Editing a minibinder against an Oxalobacteraceae HPt domain-containing protein

The target was an HPt domain-containing protein from Oxalobacteraceae.

Target sequence: MATVQPADQQFFARLAELNEKFAARLPSTMERLAALSQQLERAGEPGFDVAPAAGEVQAMLHTLAGSAATFGFRGLGHHARLLEQRLRVLRAFDVVAATEWQAWRAELDEYVRVAHRDPKSLG

Starting binder: FDIIEFISDFLDSFYYGDFLSPEDMRELARLLLEFLERKFDDDGFSEEARELLEELYYEMNYE

Predicted complex (target, then binder):
Amino acid sequence: MATVQPADQQFFARLAELNEKFAARLPSTMERLAALSQQLERAGEPGFDVAPAAGEVQAMLHTLAGSAATFGFRGLGHHARLLEQRLRVLRAFDVVAATEWQAWRAELDEYVRVAHRDPKSLG
Amino acid sequence: FDIIEFISDFLDSFYYGDFLSPEDMRELARLLLEFLERKFDDDGFSEEARELLEELYYEMNYE
């Protein structure tokens, strides 16, 4: 039996599939962010190079900020954008106090904790 | 379902996201445009919605 599926149904069915793919990647994404946060424990100390870990965090936050709302995680994306913006500021200066790095890390760690528990709860 | 909000979020995915392959993005964009063309026939779009749709058509032609 041939079934004609209206484009409305095709669109929402495809979107639902992609939402599921996005949601399935979130645990591993958050685990990686947590690991990168740990690598930044010494950020702000003389001689510590933040660039490798901070660069990867910034790229991951950028992807979340650009994609999450489309797939039903608007708050997750919004908070990723705020964290990314603040990280860009921290990276713009040659010297940033360790207290500023650790304050941002605390916000990142809280974001990761909430996103692991319930990524839809971020508002 | 907020259509203006969705279009805006979807366009951000073209510019800033890399979660999907370009082929998947174009397929979803095609389905979205077909959906919107039917809704457009039923309802008028605001100037804001038309501007977002024009941007989406542009992305379809260059992505």
């Amino acid at each position: 039996m041939a079934t004609v599926q209206p484009a409305d149904q095709q669109f929402f069915a495809r979107l639902a599939e992609l939402n599921e793919k996005f949601a399935a990647r979130l645990p591993s994404t958050m685990e990686r962010l947590a690991a990168l946060s740990q690598q930044l424990e010494r950020a702000g100390e003389p001689g510590f190079d933040v660039a490798p870990a901070a660069g990867e965090v910034q790229a991951m936050l950028h992807t979340l900020a650009g994609s999450a709302a489309t797939f039903g995680f608007r708050g997750l994306g919004h908070h990723a954008r705020l964290l990314e913006q603040r990280l860009r500021v921290l990276r713009a200066f040659d010297v940033v106090a360790a207290t500023e790095w650790q304050a941002w890390r605390a916000e990142l760690d809280e974001y990761v904790r909430v996103a692991h528990r319930d990524p839809k709860s971020l508002g | 379902f907020d259509i203006i909000e969705f279009i805006s979020d979807f366009l951000d995915s073209f510019y800033y996201g890399d979660f999907l392959s370009p082929e998947d993005m174009r397929e979803l964009a095609r389905l979205l445009l077909e959906f919107l063309e039917r809704k457009f026939d039923d309802d008028g779009f605001s100037e804001e919605a038309r501007e977002l749709l024009e941007e989406l058509y542009y992305e379809m032609n260059y992505e």

All structures and binding changes here came from a computational model, and none was observed experimentally.

The first variant was Asp24Leu, in the binder's second helix, where the aspartate formed a salt bridge with the target's Arg14. With this edit, the target was predicted to be held more weakly. No reliable pose emerged, but losing the charge pair with nothing to compensate was a plausible cause. The starting binder remained the parent sequence, the best design so far and the base for the next variant.

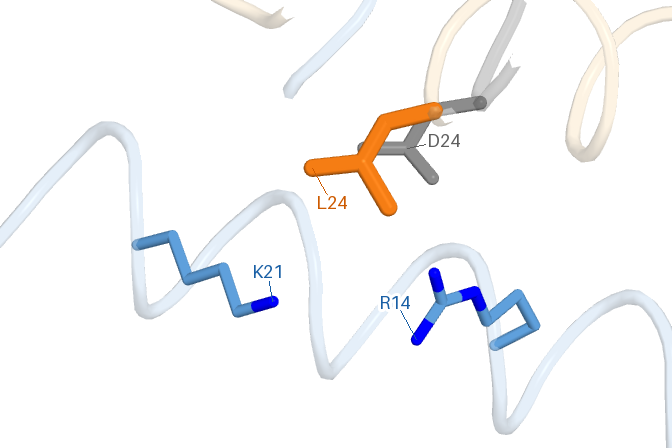
Asp24Leu near target Arg14 and Lys21, with the old side chain gray, the new one orange and target residues blue, as in all close-ups. These views use one predicted model apiece and draw its polar contacts as dashes; only those that persist from model to model count as bonds in the text.

Asp9Thr changed a first-helix residue that lay against the target's Ala69 and Thr70, hydrogen-bonded to Thr70 through the backbone and paired with Arg74. The variant was expected to associate less readily than the parent sequence and was dropped. Its placement was uncertain. Threonine cannot form the salt bridge, which may have mattered in this arrangement of the binder.

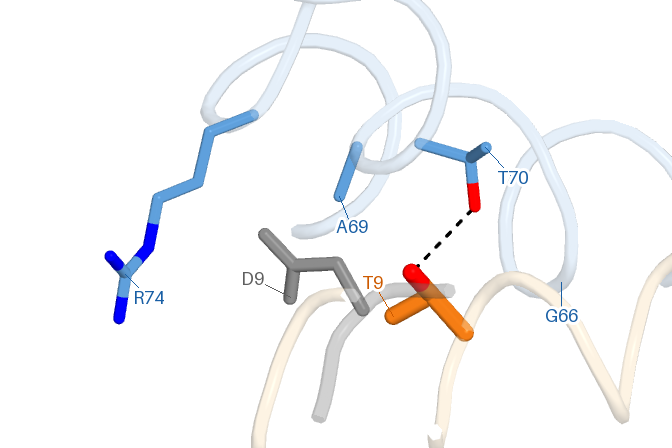
Asp9Thr with target Gly66, Ala69, Thr70 and Arg74.

Leu32Ala shortened a second-helix side chain resting on the target's Phe11. It ranked about level with the parent sequence for predicted binding and was not kept. Alanine still reached Phe11, suggesting that leucine's extra bulk added little.

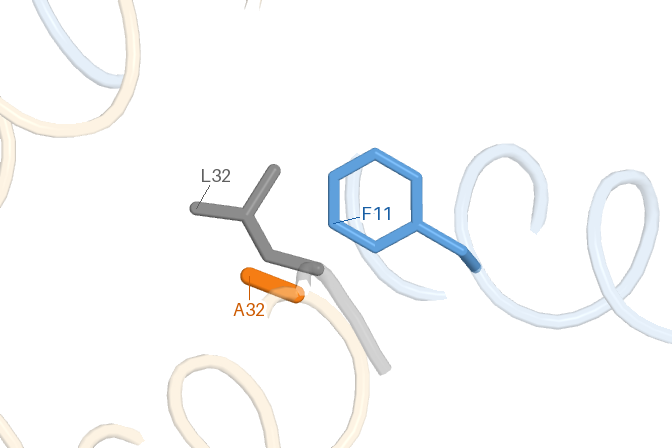
Leu32Ala beside target Phe11.

Phe10Trp and Arg38Trp came together. The binder's Phe10 made a backbone hydrogen bond to target Thr70, while its Arg38 touched target Ala7 and paired with Asp8. Predicted affinity declined, and both edits were discarded. The model could not place this variant with confidence. Either the added bulk or the lost charge could have been responsible.

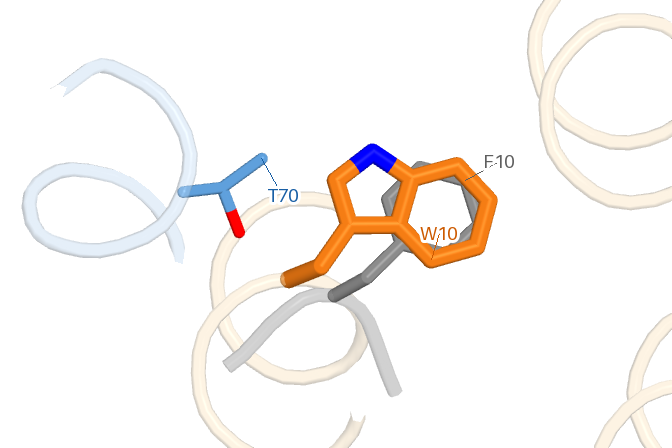
Phe10Trp near target Thr70, with the variant laid onto the earlier pose.

Ser13Ala removed a hydroxyl from the first helix. The serine had hydrogen-bonded to the target's Thr70 and Gly66 backbone, besides making a backbone-to-backbone bond with Gly66. This variant outperformed the parent sequence in the predictions and replaced it. Alanine kept the backbone bond and settled against target Ser67, while binder Leu28 gained contact with target Arg14. A small, helix-favoring side chain probably suited this close approach, and the hydroxyl's bonds may not have repaid the cost of shedding water.

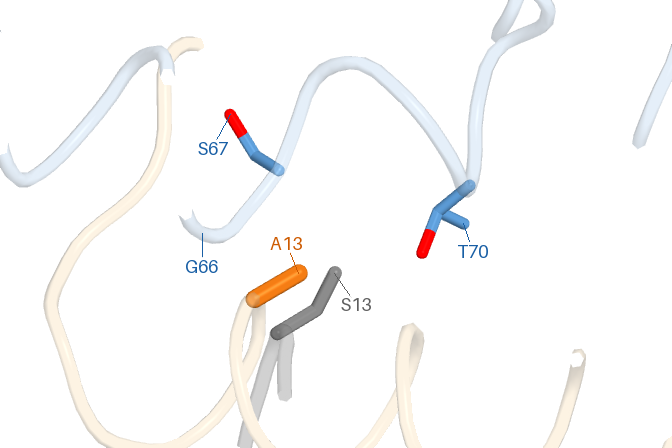
Ser13Ala with target Gly66, Ser67 and Thr70.

Next came Tyr16Asn, at the end of the first helix, and Asp18Gln, in the following loop. The tyrosine had leaned on the target's His62, and the aspartate only grazed Arg25 and Thr63. With both edits, the modelled grip on the target tightened, and they were carried forward. Asn16 just brushed target His62 and Thr63, and Gln18 was similarly light on Thr63 and Ser67. These contacts did not explain the gain, and neither edit could be credited alone.

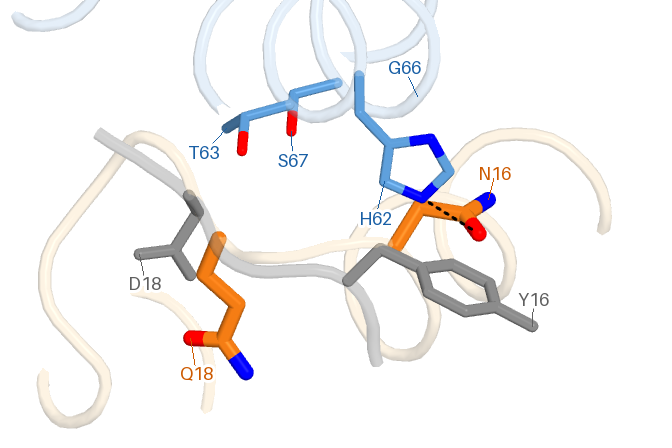
Tyr16Asn and Asp18Gln with target His62, Thr63, Gly66 and Ser67.

Leu20Asp was then paired with a repeat of Asp24Leu. In the parent sequence, loop residue Leu20 sat against the target's Leu18, Lys21 and Phe71, while Asp24 touched Leu18 and formed salt bridges with Arg14 and Lys21. The variant was predicted to associate more readily and became the parent sequence.

The pose shifted. Asp20 paired with target Arg25 and touched Thr63, while Leu24 nestled against target Lys21, Phe22 and Phe71. Binder Ala13 gained packing on target Gly66, and Gln18 met His62 and hydrogen-bonded to its backbone. In exchange, binder Glu5 lost its bridge to target Arg74, and Phe6 lost its packing on Phe11 and Leu15. Since Asp24Leu alone had done worse earlier, the edits probably worked as a swap, with the new leucine covering the hydrophobic patch and the new aspartate supplying a charge pair.

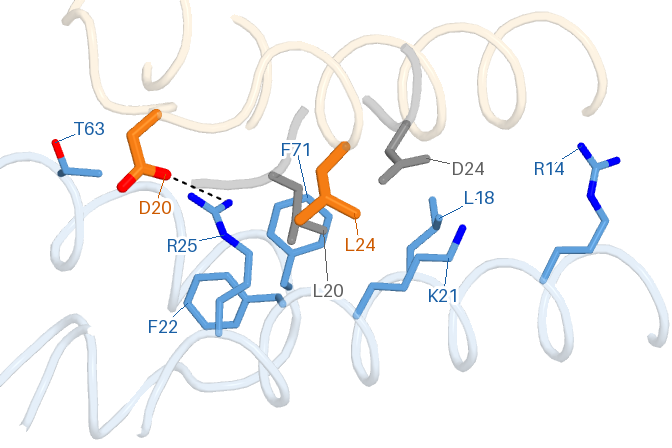
Leu20Asp and Asp24Leu with target Arg14, Leu18, Lys21, Phe22, Arg25, Thr63 and Phe71.

Leu28Phe and Leu31Trp enlarged two second-helix residues. Leu28 had contacted the target's Leu18 and Phe71, and Leu31 its Phe11, Arg14 and Leu15. The variant ranked far below the parent sequence for predicted binding and was dropped. The binder adopted a different pose, with Phe28 on target Leu82, Gln85 and Arg86, and Trp31 on Arg86, Val89 and Leu90. The original site likely could not accommodate both rings.

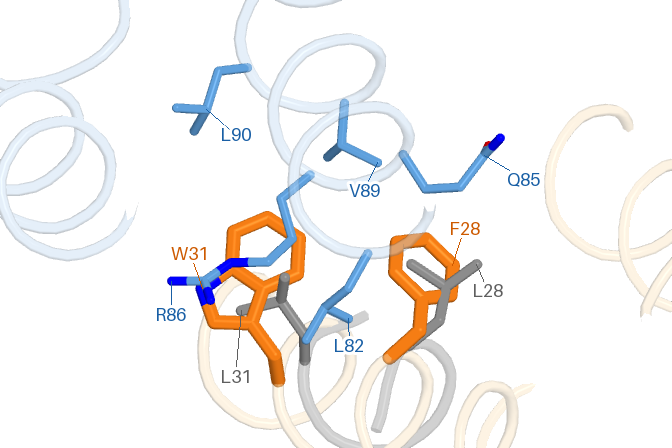
Leu28Phe and Leu31Trp with target Leu82, Gln85, Arg86, Val89 and Leu90, with the old binder laid onto the new pose.

Phe1Tyr, Leu24Lys and Leu31Val followed. The binder's terminal Phe1 lay on target Phe11 and Phe12, Leu24 on Lys21, Phe22 and Phe71, and Leu31 on Phe11, Arg14 and Leu15. Computed affinity fell sharply, so none was kept. There was no dependable pose to inspect. Lysine would have put a positive charge on a hydrophobic patch near target Lys21 and Arg25, and valine has less reach than leucine, but their effects were not separated.

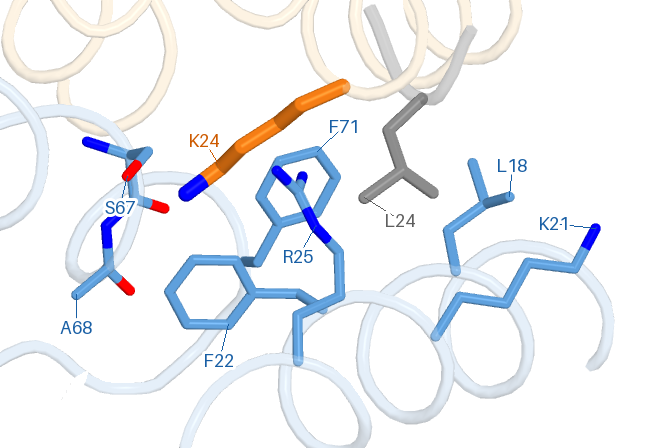
Leu24Lys laid onto the earlier pose, with target Leu18, Lys21, Phe22, Arg25, Ser67, Ala68 and Phe71.

Phe6Val was combined with Leu31Lys. By then the first helix's Phe6 only skimmed target Leu15 and Thr70, whereas Leu31 remained seated on Phe11, Arg14 and Leu15. The pair badly underperformed the parent sequence in the predictions and was discarded. No convincing complex emerged. Lysine was the likelier culprit, bringing charge to a largely nonpolar site beside target Arg14, though Phe6Val may have contributed.

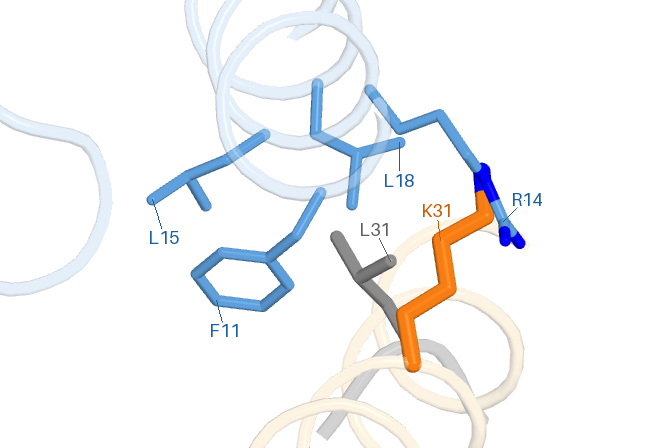
Leu31Lys laid onto the earlier pose, with target Phe11, Arg14, Leu15 and Leu18.

Gln18Tyr, Leu28Met and Phe35Thr were tried together. The binder's Gln18 hydrogen-bonded to the backbone of target His62 and touched His62 and Gly66. Leu28 met target Leu18 and Phe71, and Phe35, in the second helix, met Phe11. With these edits, the target was expected to be held much more weakly, and the parent sequence stayed. Tyr18 touched target His62 and Thr63 without the hydrogen bond, Met28 added Leu15, and Thr35 still reached Phe11. Binder Ala13 lost its packing on target Gly66, as did Phe19 on Thr70, so the tyrosine may have unsettled the loop region.

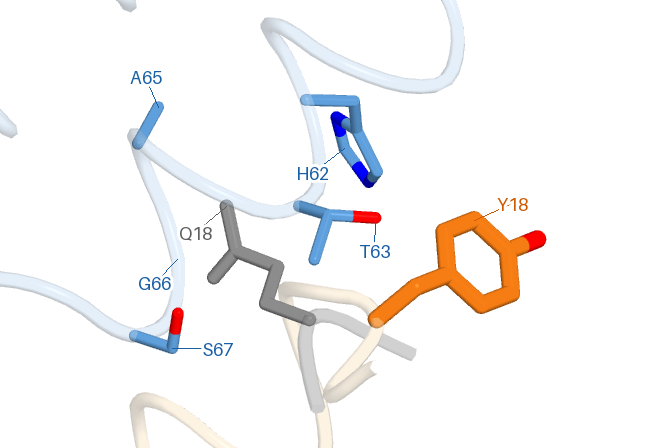
Gln18Tyr with target His62, Thr63, Ala65, Gly66 and Ser67.

Pro22Glu changed a residue at the start of the second helix that had no lasting contact with the target. The variant was predicted to associate about as readily as the parent sequence and was not adopted. Glutamate also stayed clear of the target, which probably explained the indifference.

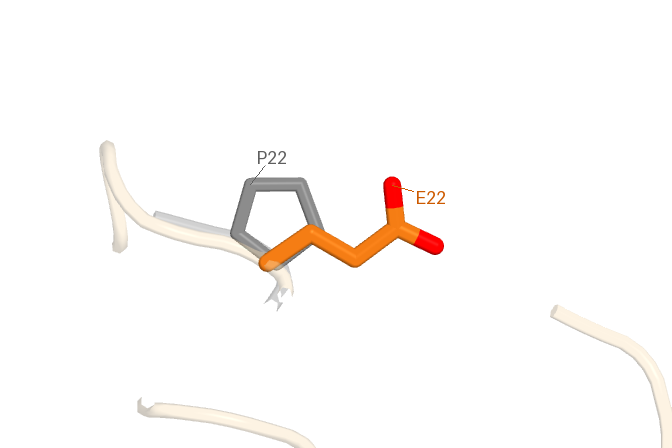
Pro22Glu, with no target residue close enough to draw.

Phe10Leu, Phe35Trp and Lys39Arg came next. Binder Phe10 hardly touched target Thr70, Phe35 rested on Phe11, and the second helix's Lys39 hydrogen-bonded to Gln5 and paired with Asp8. The variant ranked far lower for predicted binding and was dropped. Leu10 remained marginal, Trp35 kept target Phe11 and added a hydrogen bond to Asp8, and Arg39 kept the salt bridge but lost Gln5. Binder Arg38 also lost a hydrogen bond to the backbone of target Ala7. Crowding was possible, but these modest changes did not account for so large a drop.

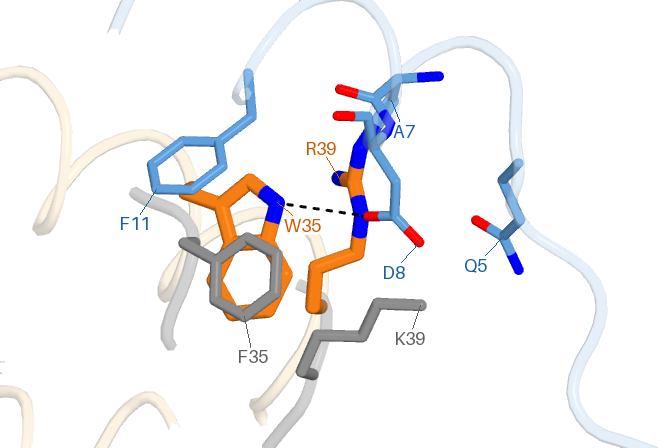
Phe35Trp and Lys39Arg with target Gln5, Ala7, Asp8 and Phe11.

Asp9Thr and Leu28Met returned, alongside Glu59Val. Binder Asp9 now only grazed target Arg74, Leu28 lay on Leu18 and Phe71, and Glu59, in the third helix, was off the interface. Predicted affinity improved, and this became the parent sequence. Met28 again added target Leu15 to its contacts, Thr9 brushed Thr70, Val59 stayed away, and binder Phe10 gained packing on target Thr70. Flexible methionine may have filled the hydrophobic site better, though no variant isolated it. Asp9Thr was probably tolerable now because the Arg74 salt bridge was already gone.

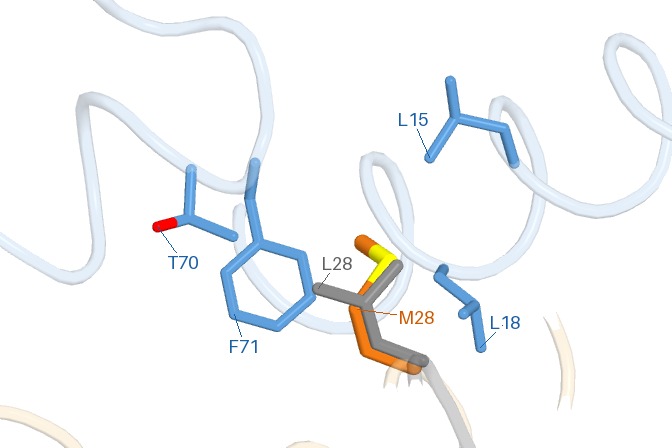
Leu28Met with target Leu15, Leu18, Thr70 and Phe71.

Thr9His and Phe35Asn altered the binder's faint contact with target Thr70 and its packing on Phe11, respectively. The pair roughly matched the parent sequence in the predictions and was not kept. His9 made no stable contact, binder Phe10 lost its packing on target Thr70, and Asn35 still touched Phe11. Position 35 apparently did not need an aromatic ring.

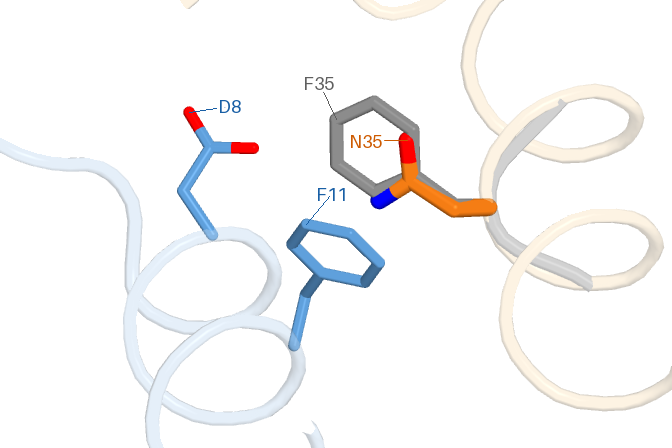
Phe35Asn with target Asp8 and Phe11.

Leu32Ile, Glu34Ala and Tyr62Asn were made together. In the second helix, Leu32 touched target Phe11 and Glu34 paired with Arg14, while Tyr62, at the binder's tail, had no lasting contact. With these edits, the modelled hold on the target weakened, and they were discarded. None of the new residues engaged the target steadily, although binder Thr9 gained contact with target Ala69. The lost salt bridge was a plausible cause. So was the lost Phe11 contact, which alanine at position 32 had preserved.

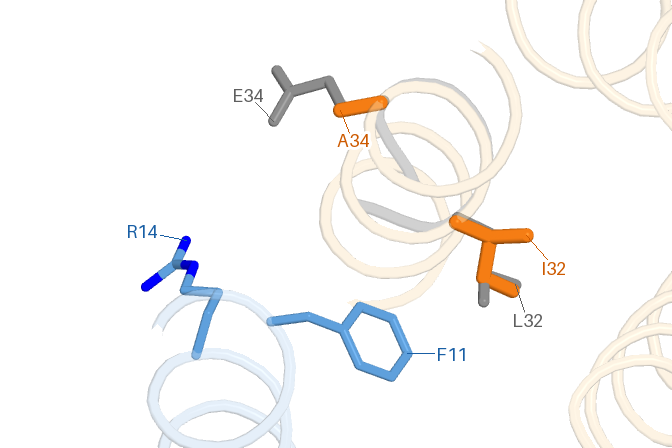
Leu32Ile and Glu34Ala with target Phe11 and Arg14.

Phe40Glu and Asp42Gln changed the far end of the second helix, where neither old residue steadily touched the target. The variant was expected to associate about as readily as the parent sequence, which stayed. Gln42 gained a hydrogen bond to target Gln5, while Glu40 made no contact. A bond at this exposed edge probably offered little over bonding to water.

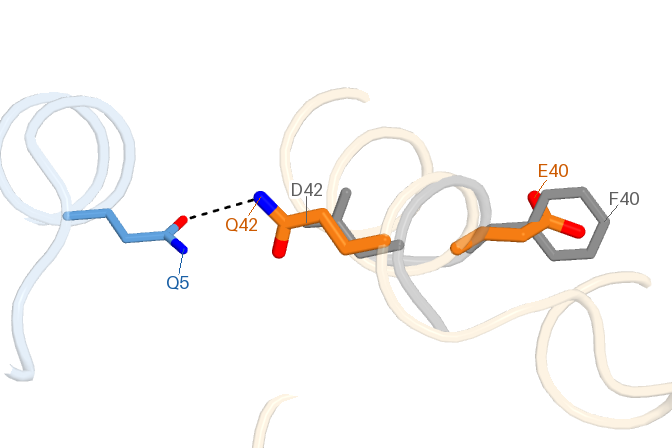
Phe40Glu and Asp42Gln with target Gln5.

The best design overall carried Asp9Thr, Ser13Ala, Tyr16Asn, Asp18Gln, Leu20Asp, Asp24Leu, Leu28Met and Glu59Val. It was predicted to bind far better than the starting binder, with a confidently modelled interface.

Final binder: FDIIEFISTFLDAFYNGQFDSPELMREMARLLLEFLERKFDDDGFSEEARELLEELYYVMNYE

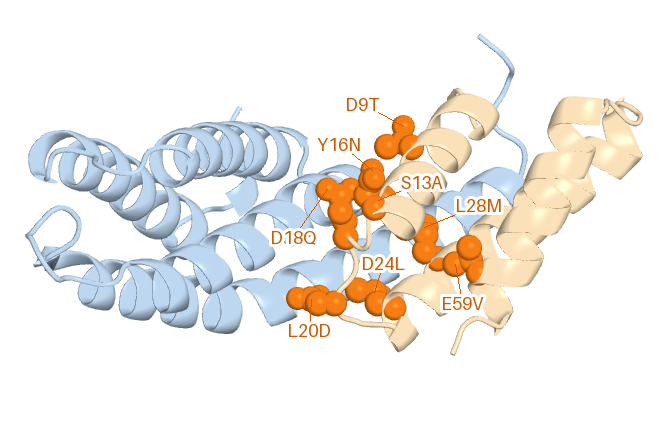
The final complex, with the target pale blue, the binder pale orange and side chains that differ from the start as orange spheres.

The predictions favored a binder that covered the target's hydrophobic face, formed by Phe11, Leu15, Leu18, Phe22 and Phe71, with medium-sized nonpolar side chains: leucine at binder position 24, methionine or leucine at 28 and leucine at 31. Binder Phe1 and Phe19 extended this cover to target Phe12 and Thr70. Charges sat around the rim, where binder Asp20, Glu27, Glu34 and Arg38 paired with target Arg25, Lys21, Arg14 and Asp8, respectively. Leu24 was favored in company with Asp20.

Near target His62 and Gly66, the predictions favored a small alanine at binder position 13 and polar amides at 16 and 18. Positions 22, 40 and 42 looked permissive, and 32 and 35 each accepted a smaller residue. They argued against lysine at 24 or 31, large rings at 28 and 31 together, tyrosine at 18, tryptophan at 35, and giving up a rim salt bridge without compensation, although most of these warnings came from variants with several edits.